Editing a minibinder against a TfoX N-terminal domain

The target was a TfoX N-terminal domain-containing protein, and the sequence used may represent just one domain of it. The binding site spanned several strands and neighbouring loops, mixing methionines and aromatic rings with charged side chains. Every structure and outcome here is a computational prediction, and none comes from an assay.

Target sequence: MTPEQTSLVERVRSLIADEPLVREVSMFGGRSVMVNEKMIVSALKNGGLLVRVDAGRHDELLERPGAVQAEMGPGRDMGPGWIEVSAEAISDDERLSSWIGIAMDHNRTVTGGLAHTPGTGSARLRDKPGS

Starting binder, a 68-residue minibinder: QEPPLEQLSLADARSRAEFVLDIAPYSGLRREIRKLVRALRKVARRHNAPDDRALSRKIRELEEILAQ

Predicted structure:
């Protein structure tokens, strides 16, 4: 990881310390943070942040400072719900915290309904609120 | 600093498969998906978990994308 990625990942860890099932995985040049087995953000080599959000909020969130459509290589649009945020736009902790909260709202929506596995998946989620 | 795909833990393999599934509708990742499927099968063998349900389901979903 670059020094910029390392620093950003540490800031993200502090913001999600109480979330369940947190994992970090290096992929595609980024350091991705998984909550409940789905990616919320990825720390990019340039110090920016890839953010997974509700597709229905995509156009609204693109209006925020430093937000652009995320791409997986030139001309490879990642589609609605994937936003890249510049390092400058998240240099202050309040702005980073706002983006992390948006990513977590999406994560809770899709994993709360999808975390159920055959058997007692839903019960397991209720057993770890706020851990 | 990225580890080779074949050296991923089961949990990291599931995480990578899930991320690729999440972006697959919007990007031309056929070559990357094919390479990932091969690596995920090797990871499952390395950990003596060829029938891990979560990973096997994700592999099948990726293969369905490749089949169009």
């Amino acid at each position: 990881m670059t020094p910029e990625q390392t620093s950003l990942v540490e800031r993200v860890r502090s913001l999600i310390a109480d979330e369940p099932l947190v994992r970090e995985v290096s992929m595609f040049g980024g350091r991705s943070v998984m909550v409940n087995e789905k990616m919320i953000v990825s720390a990019l080599k340039n110090g920016g942040l890839l953010v997974r959000v509700d597709a229905g909020r995509h156009d609204e969130l693109l209006e925020r400072p430093g937000a652009v459509q995320a791409e997986m290589g030139p001309g490879r649009d990642m589609g609605p719900g994937w936003i890249e945020v510049s390092a400058e736009a998240i240099s202050d902790d309040e702005r980073l915290s706002s983006w992390i909260g948006i990513a977590m709202d999406h994560n809770r929506t899709v994993t709360g309904g999808l975390a159920h596995t055959p058997g007692t998946g839903s019960a397991r989620l209720r057993d770890k609120p706020g851990s | 600093q990225e580890p080779p795909l074949e050296q991923l833990s089961l949990a990291d393999a599931r995480s990578r498969a899930e991320f690729v599934l999440d972006i697959a509708p919007y990007s031309g990742l056929r070559r990357e998906i094919r390479k990932l499927v091969r690596a995920l099968r090797k990871v499952a063998r390395r950990h003596n978990a060829p029938d891990d349900r979560a990973l096997s389901r994700k592999i099948r979903e990726l293969e369905e994308i490749l089949a169009q």

The binder met the site mainly through its first helix. A script chose the edits, and each trial was built on and compared with the reference, the best design up to that point.

Trial 1 combined p.Ala11Ile and p.Ile23Asp. The binder's Ala11 lay against the target's Arg23, and its Ile23 against Met78 and Trp82. Relative to the reference, the pair made a far poorer predicted binder. The variant could not be placed reliably on the target. Putting a charge against methionine and tryptophan was probably costly, though the bulkier residue 11 may have contributed.

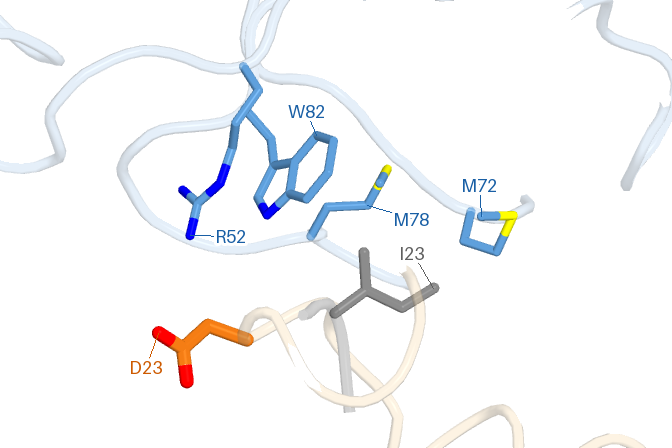
The p.Ile23Asp edit, overlaid on the reference pose near target Met78 and Trp82, with the old side chain gray, the new one orange and target residues blue. In every panel, a dashed line is a polar contact in that particular model; the discussion ignores those that don't recur across predictions.

Trial 2 was p.Asp22Lys alone. Asp22 formed a salt bridge with the target's Arg52 and rested against Trp82. For predicted binding, the edit was strongly detrimental. No dependable pose emerged, plausibly because a positive side chain now faced the arginine that the aspartate had attracted.

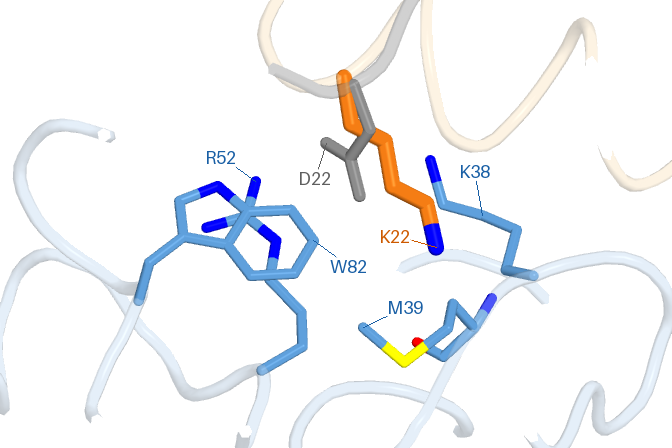
The p.Asp22Lys edit, overlaid on the reference pose near target Lys38, Arg52 and Trp82.

Trial 3 paired p.Arg16Tyr with p.Ile23Val. Arg16 hydrogen-bonded to the backbone of the target's Ser26 and touched Met27, while Ile23 met Met78 and Trp82. The edits were predicted to make the binder bind better, and both were carried into the new reference. Tyr16 lay against Met27 and Phe28, Val23 kept the isoleucine's partners, and the binder's Ser27 gained contacts with Met72 and Asp77. An aromatic ring may suit that greasy patch better than arginine, but neither edit was tested alone.

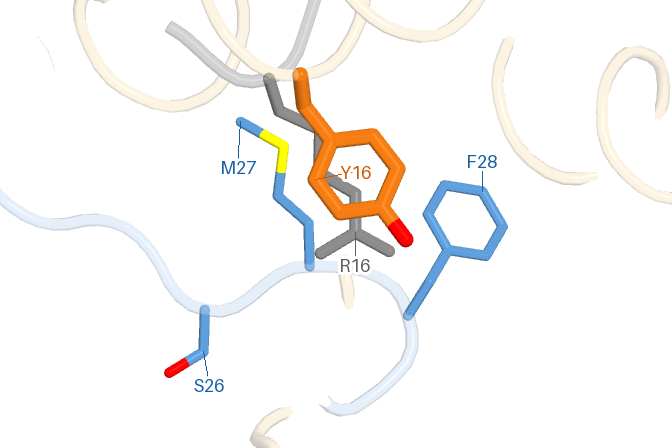
The p.Arg16Tyr edit beside target Ser26, Met27 and Phe28.

Trial 4 made p.Leu29Val and p.Glu32Asp. Both old residues only grazed the target's Arg76, and Glu32 also brushed Phe28. Predicted affinity went down. Val29 remained marginal and Asp32 formed a salt bridge with Arg76, but the binder's Ser27 lost its contacts with Met72, Arg76 and Asp77. The new ion pair apparently did not make up for that loss.

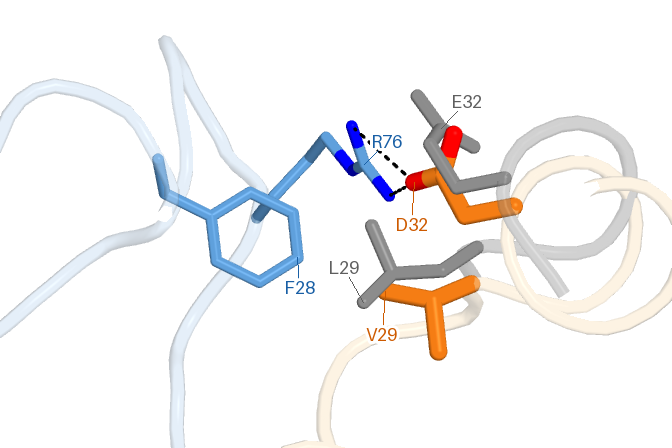
The p.Glu32Asp and p.Leu29Val edits near target Phe28 and Arg76.

Trial 5 was p.Ser27Lys. The binder's Ser27 touched the target's Met72 and hydrogen-bonded with Arg76 and Asp77. The edit left the modelled hold on the target looser. Lys27 hardly reached Arg76, and the binder's Ser15 lost a hydrogen bond to Arg23. A long, positive side chain seemed ill suited to a spot between methionine and arginine.

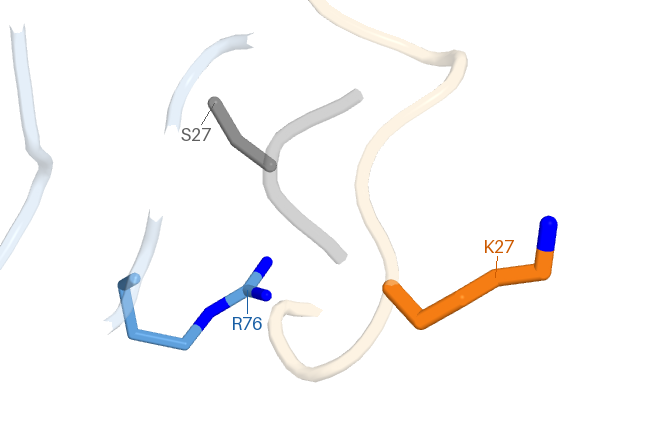
The p.Ser27Lys edit near target Arg76, with the old binder overlaid on the new pose.

Trial 6 joined p.Glu2Tyr and p.Ala11Leu. Glu2 touched the target's Ser26 and hydrogen-bonded to the Gly29 backbone, and Ala11 sat against Arg23. The result was a poorer predicted binder than the reference. Both new residues kept their packing partners, but the bond to Gly29 disappeared. That loss or the extra bulk at position 11 could have been responsible.

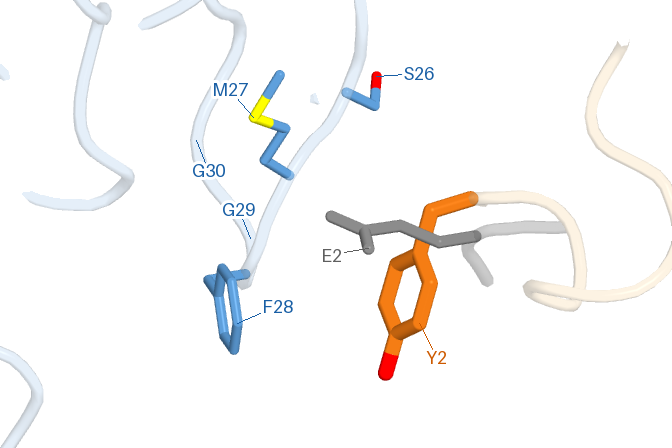
The p.Glu2Tyr edit beside target Ser26 through Gly30.

Trial 7 combined p.Glu2Ser, at the residue contacting target Ser26 and Gly29, with p.Val20Asn, at a valine resting on Phe28. In the prediction, the pair was highly detrimental. Ser2 hydrogen-bonded to the Phe28 and Gly29 backbone, but Asn20 found no lasting partner. The binder's Tyr16 gained contacts with Val25 and Ser26, while Val23 lost Met78 and Ser27 lost Met72 and Asp77. A polar amide may have been a poor replacement for valine against an aromatic ring.

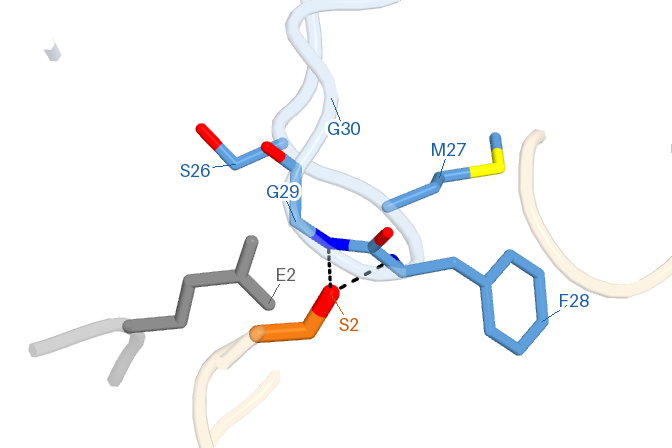
The p.Glu2Ser edit beside target Ser26 through Gly30.

Trial 8 was p.Lys42Arg, in the binder's second helix, where the lysine had no regular contact with the target. The variant was predicted to bind about as well as before, and the reference stayed. Arg42 also remained off the interface, which probably explained why keeping the charge changed so little.

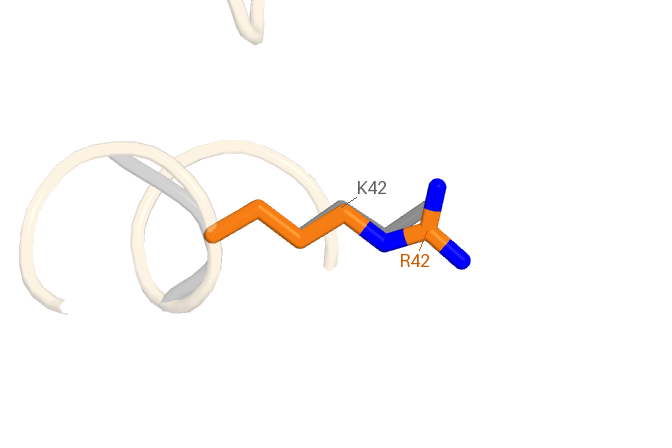
The p.Lys42Arg edit, with no target residue close enough to draw.

Trial 9 paired p.Glu2Lys with p.Ser15Tyr. Glu2 contacted the target's Ser26 and Gly29, while Ser15 hydrogen-bonded to Arg23 and touched Met34. Computed affinity fell steeply. The complex had no trustworthy arrangement to inspect. Tyrosine may have been too large for the serine's space, although the charge reversal at position 2 could also have mattered.

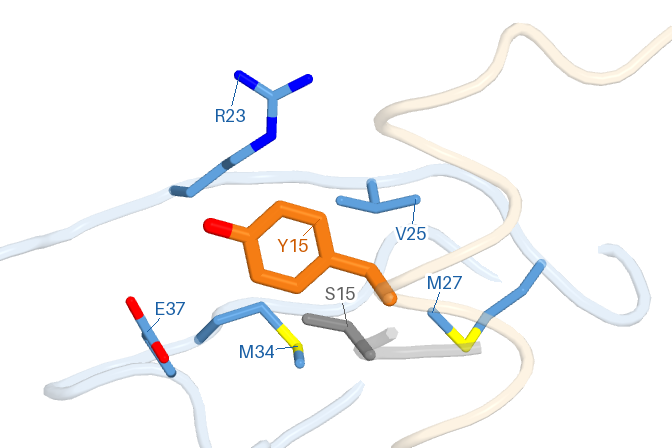
The p.Ser15Tyr edit near target Arg23, Met34 and Glu37.

Trial 10 made p.Glu18Arg and p.Val20Ile. Glu18 formed a salt bridge with the target's Lys38, and Val20 touched Phe28. These edits loosened the predicted grip. Ile20 still met Phe28, whereas Arg18 placed a positive charge close to Lys38. Trading attraction for repulsion was the likelier cause.

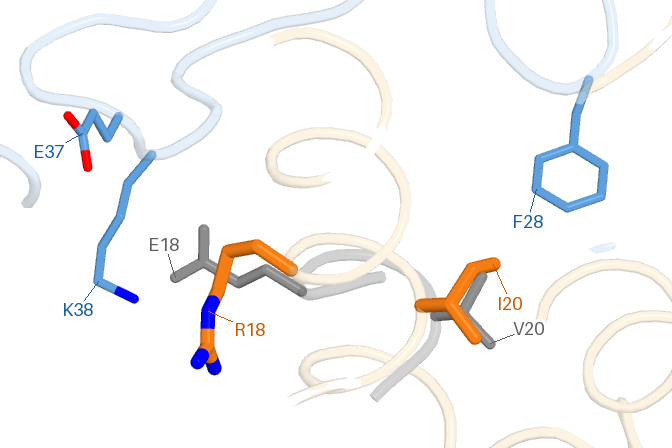
The p.Glu18Arg and p.Val20Ile edits near target Phe28, Glu37 and Lys38.

Trial 11 combined p.Ala11Gln and p.Asp12Trp. Ala11 touched the target's Arg23, while Asp12 made a salt bridge with that arginine and lay against Val25. Compared with the reference, the variant was a much poorer predicted binder. Its placement on the target was uncertain. The pair removed a negative charge and added bulk beside Arg23, and either could have hurt.

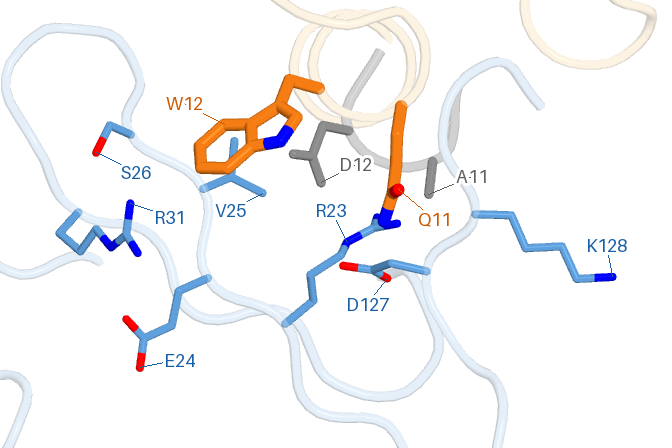
The p.Asp12Trp and p.Ala11Gln edits near target Arg23 through Ser26.

Trial 12 was p.Asp12Glu, lengthening the acid that met the target's Arg23 and Val25. The edit was detrimental to modelled binding. Glu12 kept Val25 but lost the salt bridge. The binder's Ser15 also lost its bond to Arg23, and Ser27 lost contacts with Met72 and Arg76. The pairing seemed to depend on side-chain length as well as charge.

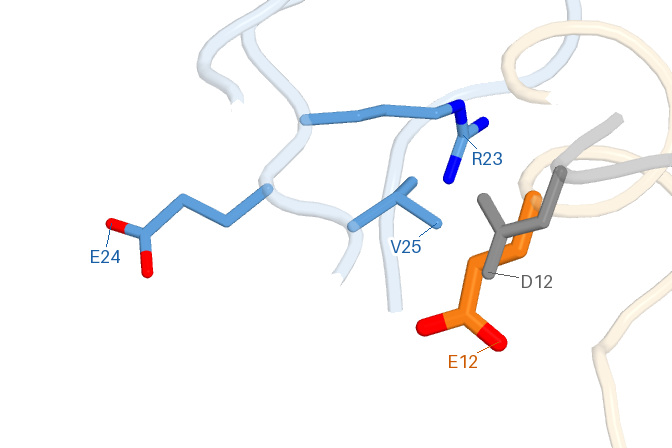
The p.Asp12Glu edit beside target Arg23, Glu24 and Val25.

Trial 13 joined p.Ser27Ala and p.Lys58Phe. Ser27 contacted the target's Met72, Arg76 and Asp77, while Lys58, in the third helix, had no steady partner on the target. The variant was predicted to bind far better and became the reference, keeping both edits. Ala27 hydrogen-bonded through its backbone to Arg76 and Asp77, so the serine hydroxyl appeared dispensable. Elsewhere, the binder's Ser9 replaced Ser15 in bonding to Arg23, Arg14 formed a salt bridge with Glu37, and Ser15 bonded to the Glu37 backbone. The helix may have settled more favorably. Phe58 made no consistent target contact, but an indirect contribution could not be excluded.

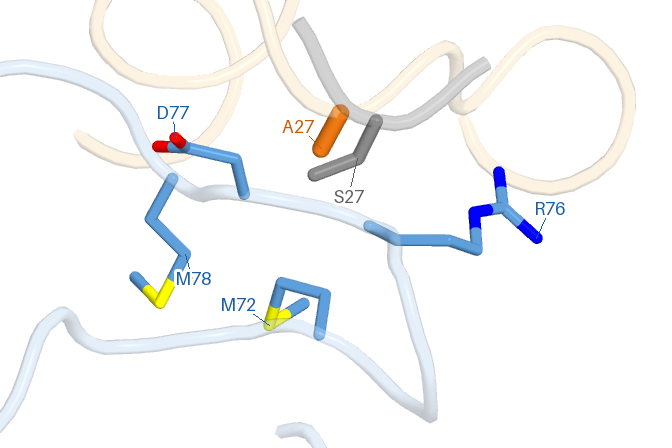
The p.Ser27Ala edit beside target Met72, Arg76, Asp77 and Met78.

Trial 14 paired p.Arg14Leu with p.Val23Leu. Arg14 held the salt bridge to the target's Glu37, and Val23 met Met78 and Trp82. Predicted affinity dropped. Leu14 only skimmed Pro118, while Leu23 added Met72 to its partners. The binder's Phe19, Glu32 and Ser15 picked up contacts, but Ser9 and Ala11 lost Arg23, and Ser15 lost its bond to Glu37. Giving up the polar links to Glu37 may have outweighed the extra packing.

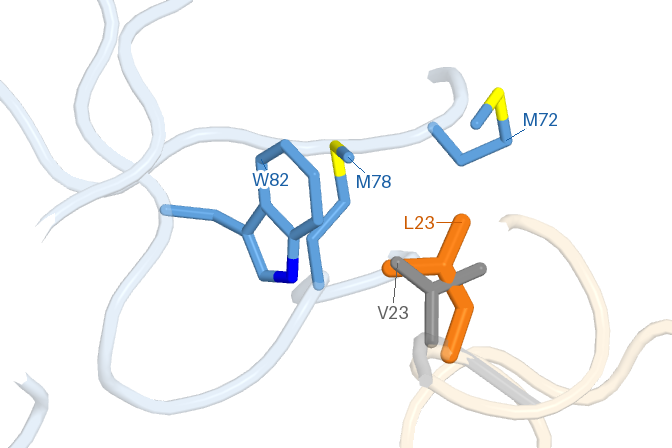
The p.Val23Leu edit beside target Met72, Met78 and Trp82.

Trial 15 made p.Glu18Gln and p.Asp22Arg. Glu18 formed salt bridges with the target's Lys38 and Arg52, while Asp22 paired with Arg52 and hydrogen-bonded to Trp82. The edits left the computed hold far looser. No credible pose was found. Neutralizing one acid and reversing the other probably spoiled the match to this positive patch, consistent with trial 2.

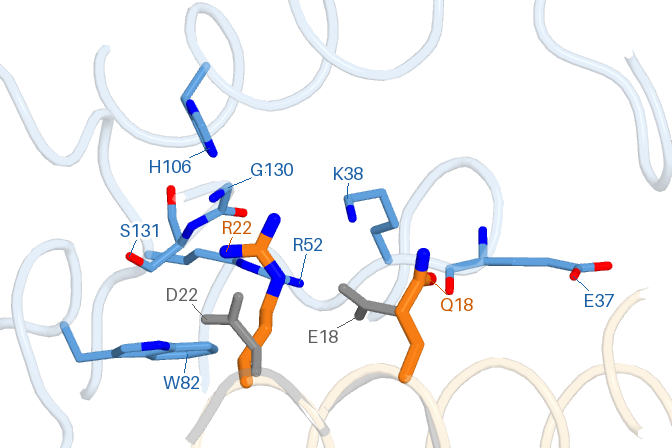
The p.Asp22Arg and p.Glu18Gln edits, overlaid on the reference pose near target Lys38, Arg52 and Trp82.

Trial 16 was p.Ala27Val. Ala27 met the target's Arg76 and Asp77 through backbone hydrogen bonds. The edit made a better predicted binder, which became the reference. Val27 gave up the Asp77 bond, kept the one to Arg76, and nestled against Met72, Arg76 and Met78. A compact hydrophobic side chain seemed to fill space that alanine left open, without lysine's length or charge.

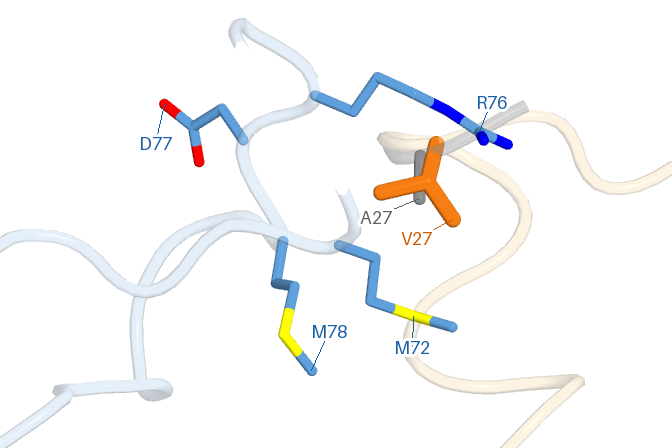
The p.Ala27Val edit beside target Met72, Arg76, Asp77 and Met78.

Trial 17 combined p.Glu18Gln and p.Tyr26Lys. Glu18 paired with the target's Lys38 and Arg52, and Tyr26 lay across Met78, Gly79 and Pro80. For predicted binding, the combination was severely detrimental. Gln18 made only glancing contact with Glu37 and Lys38, and Lys26 did not reach Pro80. The binder's Asp22 gained a salt bridge to Lys38, but Ser9 lost Arg23 and Ser15 lost Glu37. The missing acid and the missing ring may both have counted.

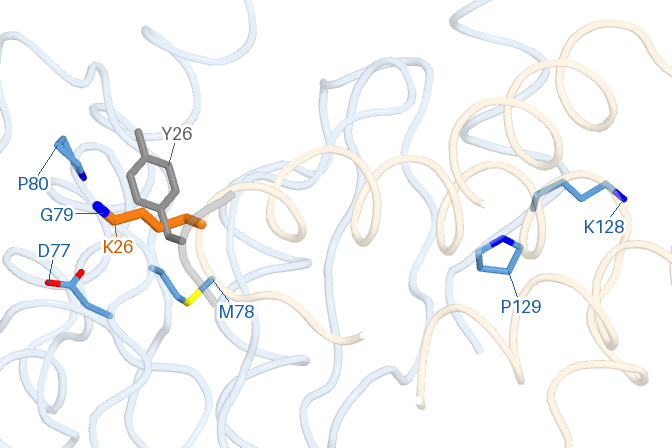
The p.Tyr26Lys edit beside target Asp77 through Pro80.

Trial 18 paired p.Ser9Gln with p.Val23Leu. Ser9 hydrogen-bonded to the target's Arg23, and Val23 touched Met78 and Trp82. The variant was expected to bind worse. Gln9 scarcely met Arg23, and Leu23 again reached Met72. The binder's Gly28 gained a backbone bond to Arg76, but Val27 lost its own bond there and its Met72 contact, and Ser15 lost its packing against Glu37. Leucine may have altered how the helix sat, though the lost Ser9 bond was another possible cause.

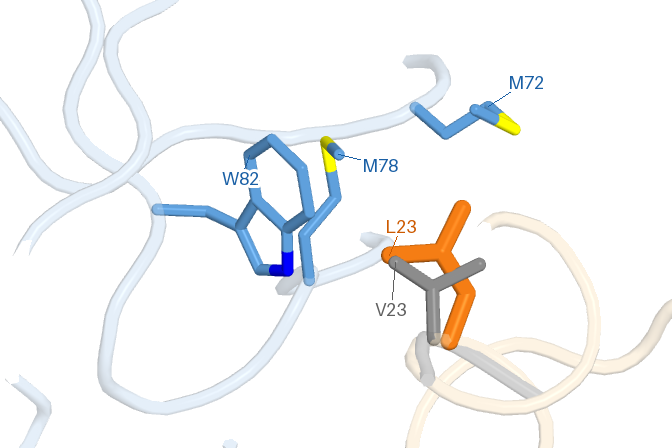
The p.Val23Leu edit near target Met72, Met78 and Trp82.

The best design overall came from trial 16. It differed from the start by p.Arg16Tyr, p.Ile23Val, p.Ser27Val and p.Lys58Phe, and was predicted to bind far better, with a confidently modelled interface.

Final binder: QEPPLEQLSLADARSYAEFVLDVAPYVGLRREIRKLVRALRKVARRHNAPDDRALSRFIRELEEILAQ

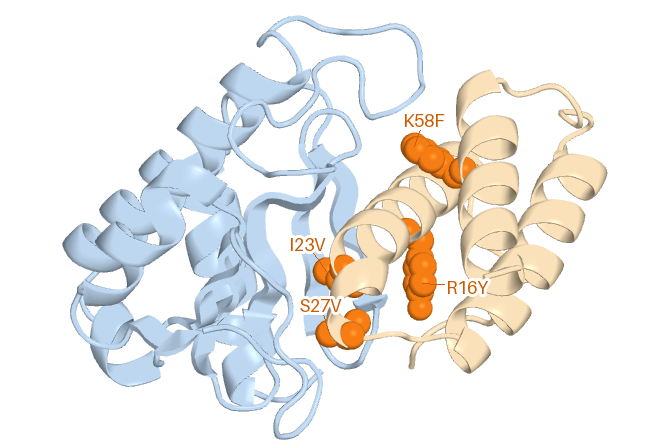
The final complex, with the target pale blue, the binder pale orange and side chains that differ from the start as orange spheres.

Against this target, the predictions favored a hydrophobic helix face flanked by matched charges. At its centre the binder's Phe19, never edited, lay among the target's Met27, Phe28, Met39, Met72, Met78 and Trp82. Around it, the favored design had aromatic rings at binder position 16, against Met27 and Phe28, and at 26, against Met78 through Pro80. Compact valines occupied positions 20, 23 and 27, with the clearest evidence at 27.

The predictions also favored acids facing the target's positive residues: the binder's Asp12 for Arg23, Glu18 for Lys38 and Arg52, and Asp22 for Arg52. Its Arg14 complemented the target's Glu37, its Glu2 bonded to the Gly29 backbone, and small residues at 9, 11 and 15 fitted near Arg23 and Met34. The clearest things to avoid were positive charge at 22 or 27 and a longer acid at 12. Paired edits argued, less firmly, against losing the acid at 18, putting polar groups at 20 or 23, using leucine at 23, and enlarging 9, 11 or 15.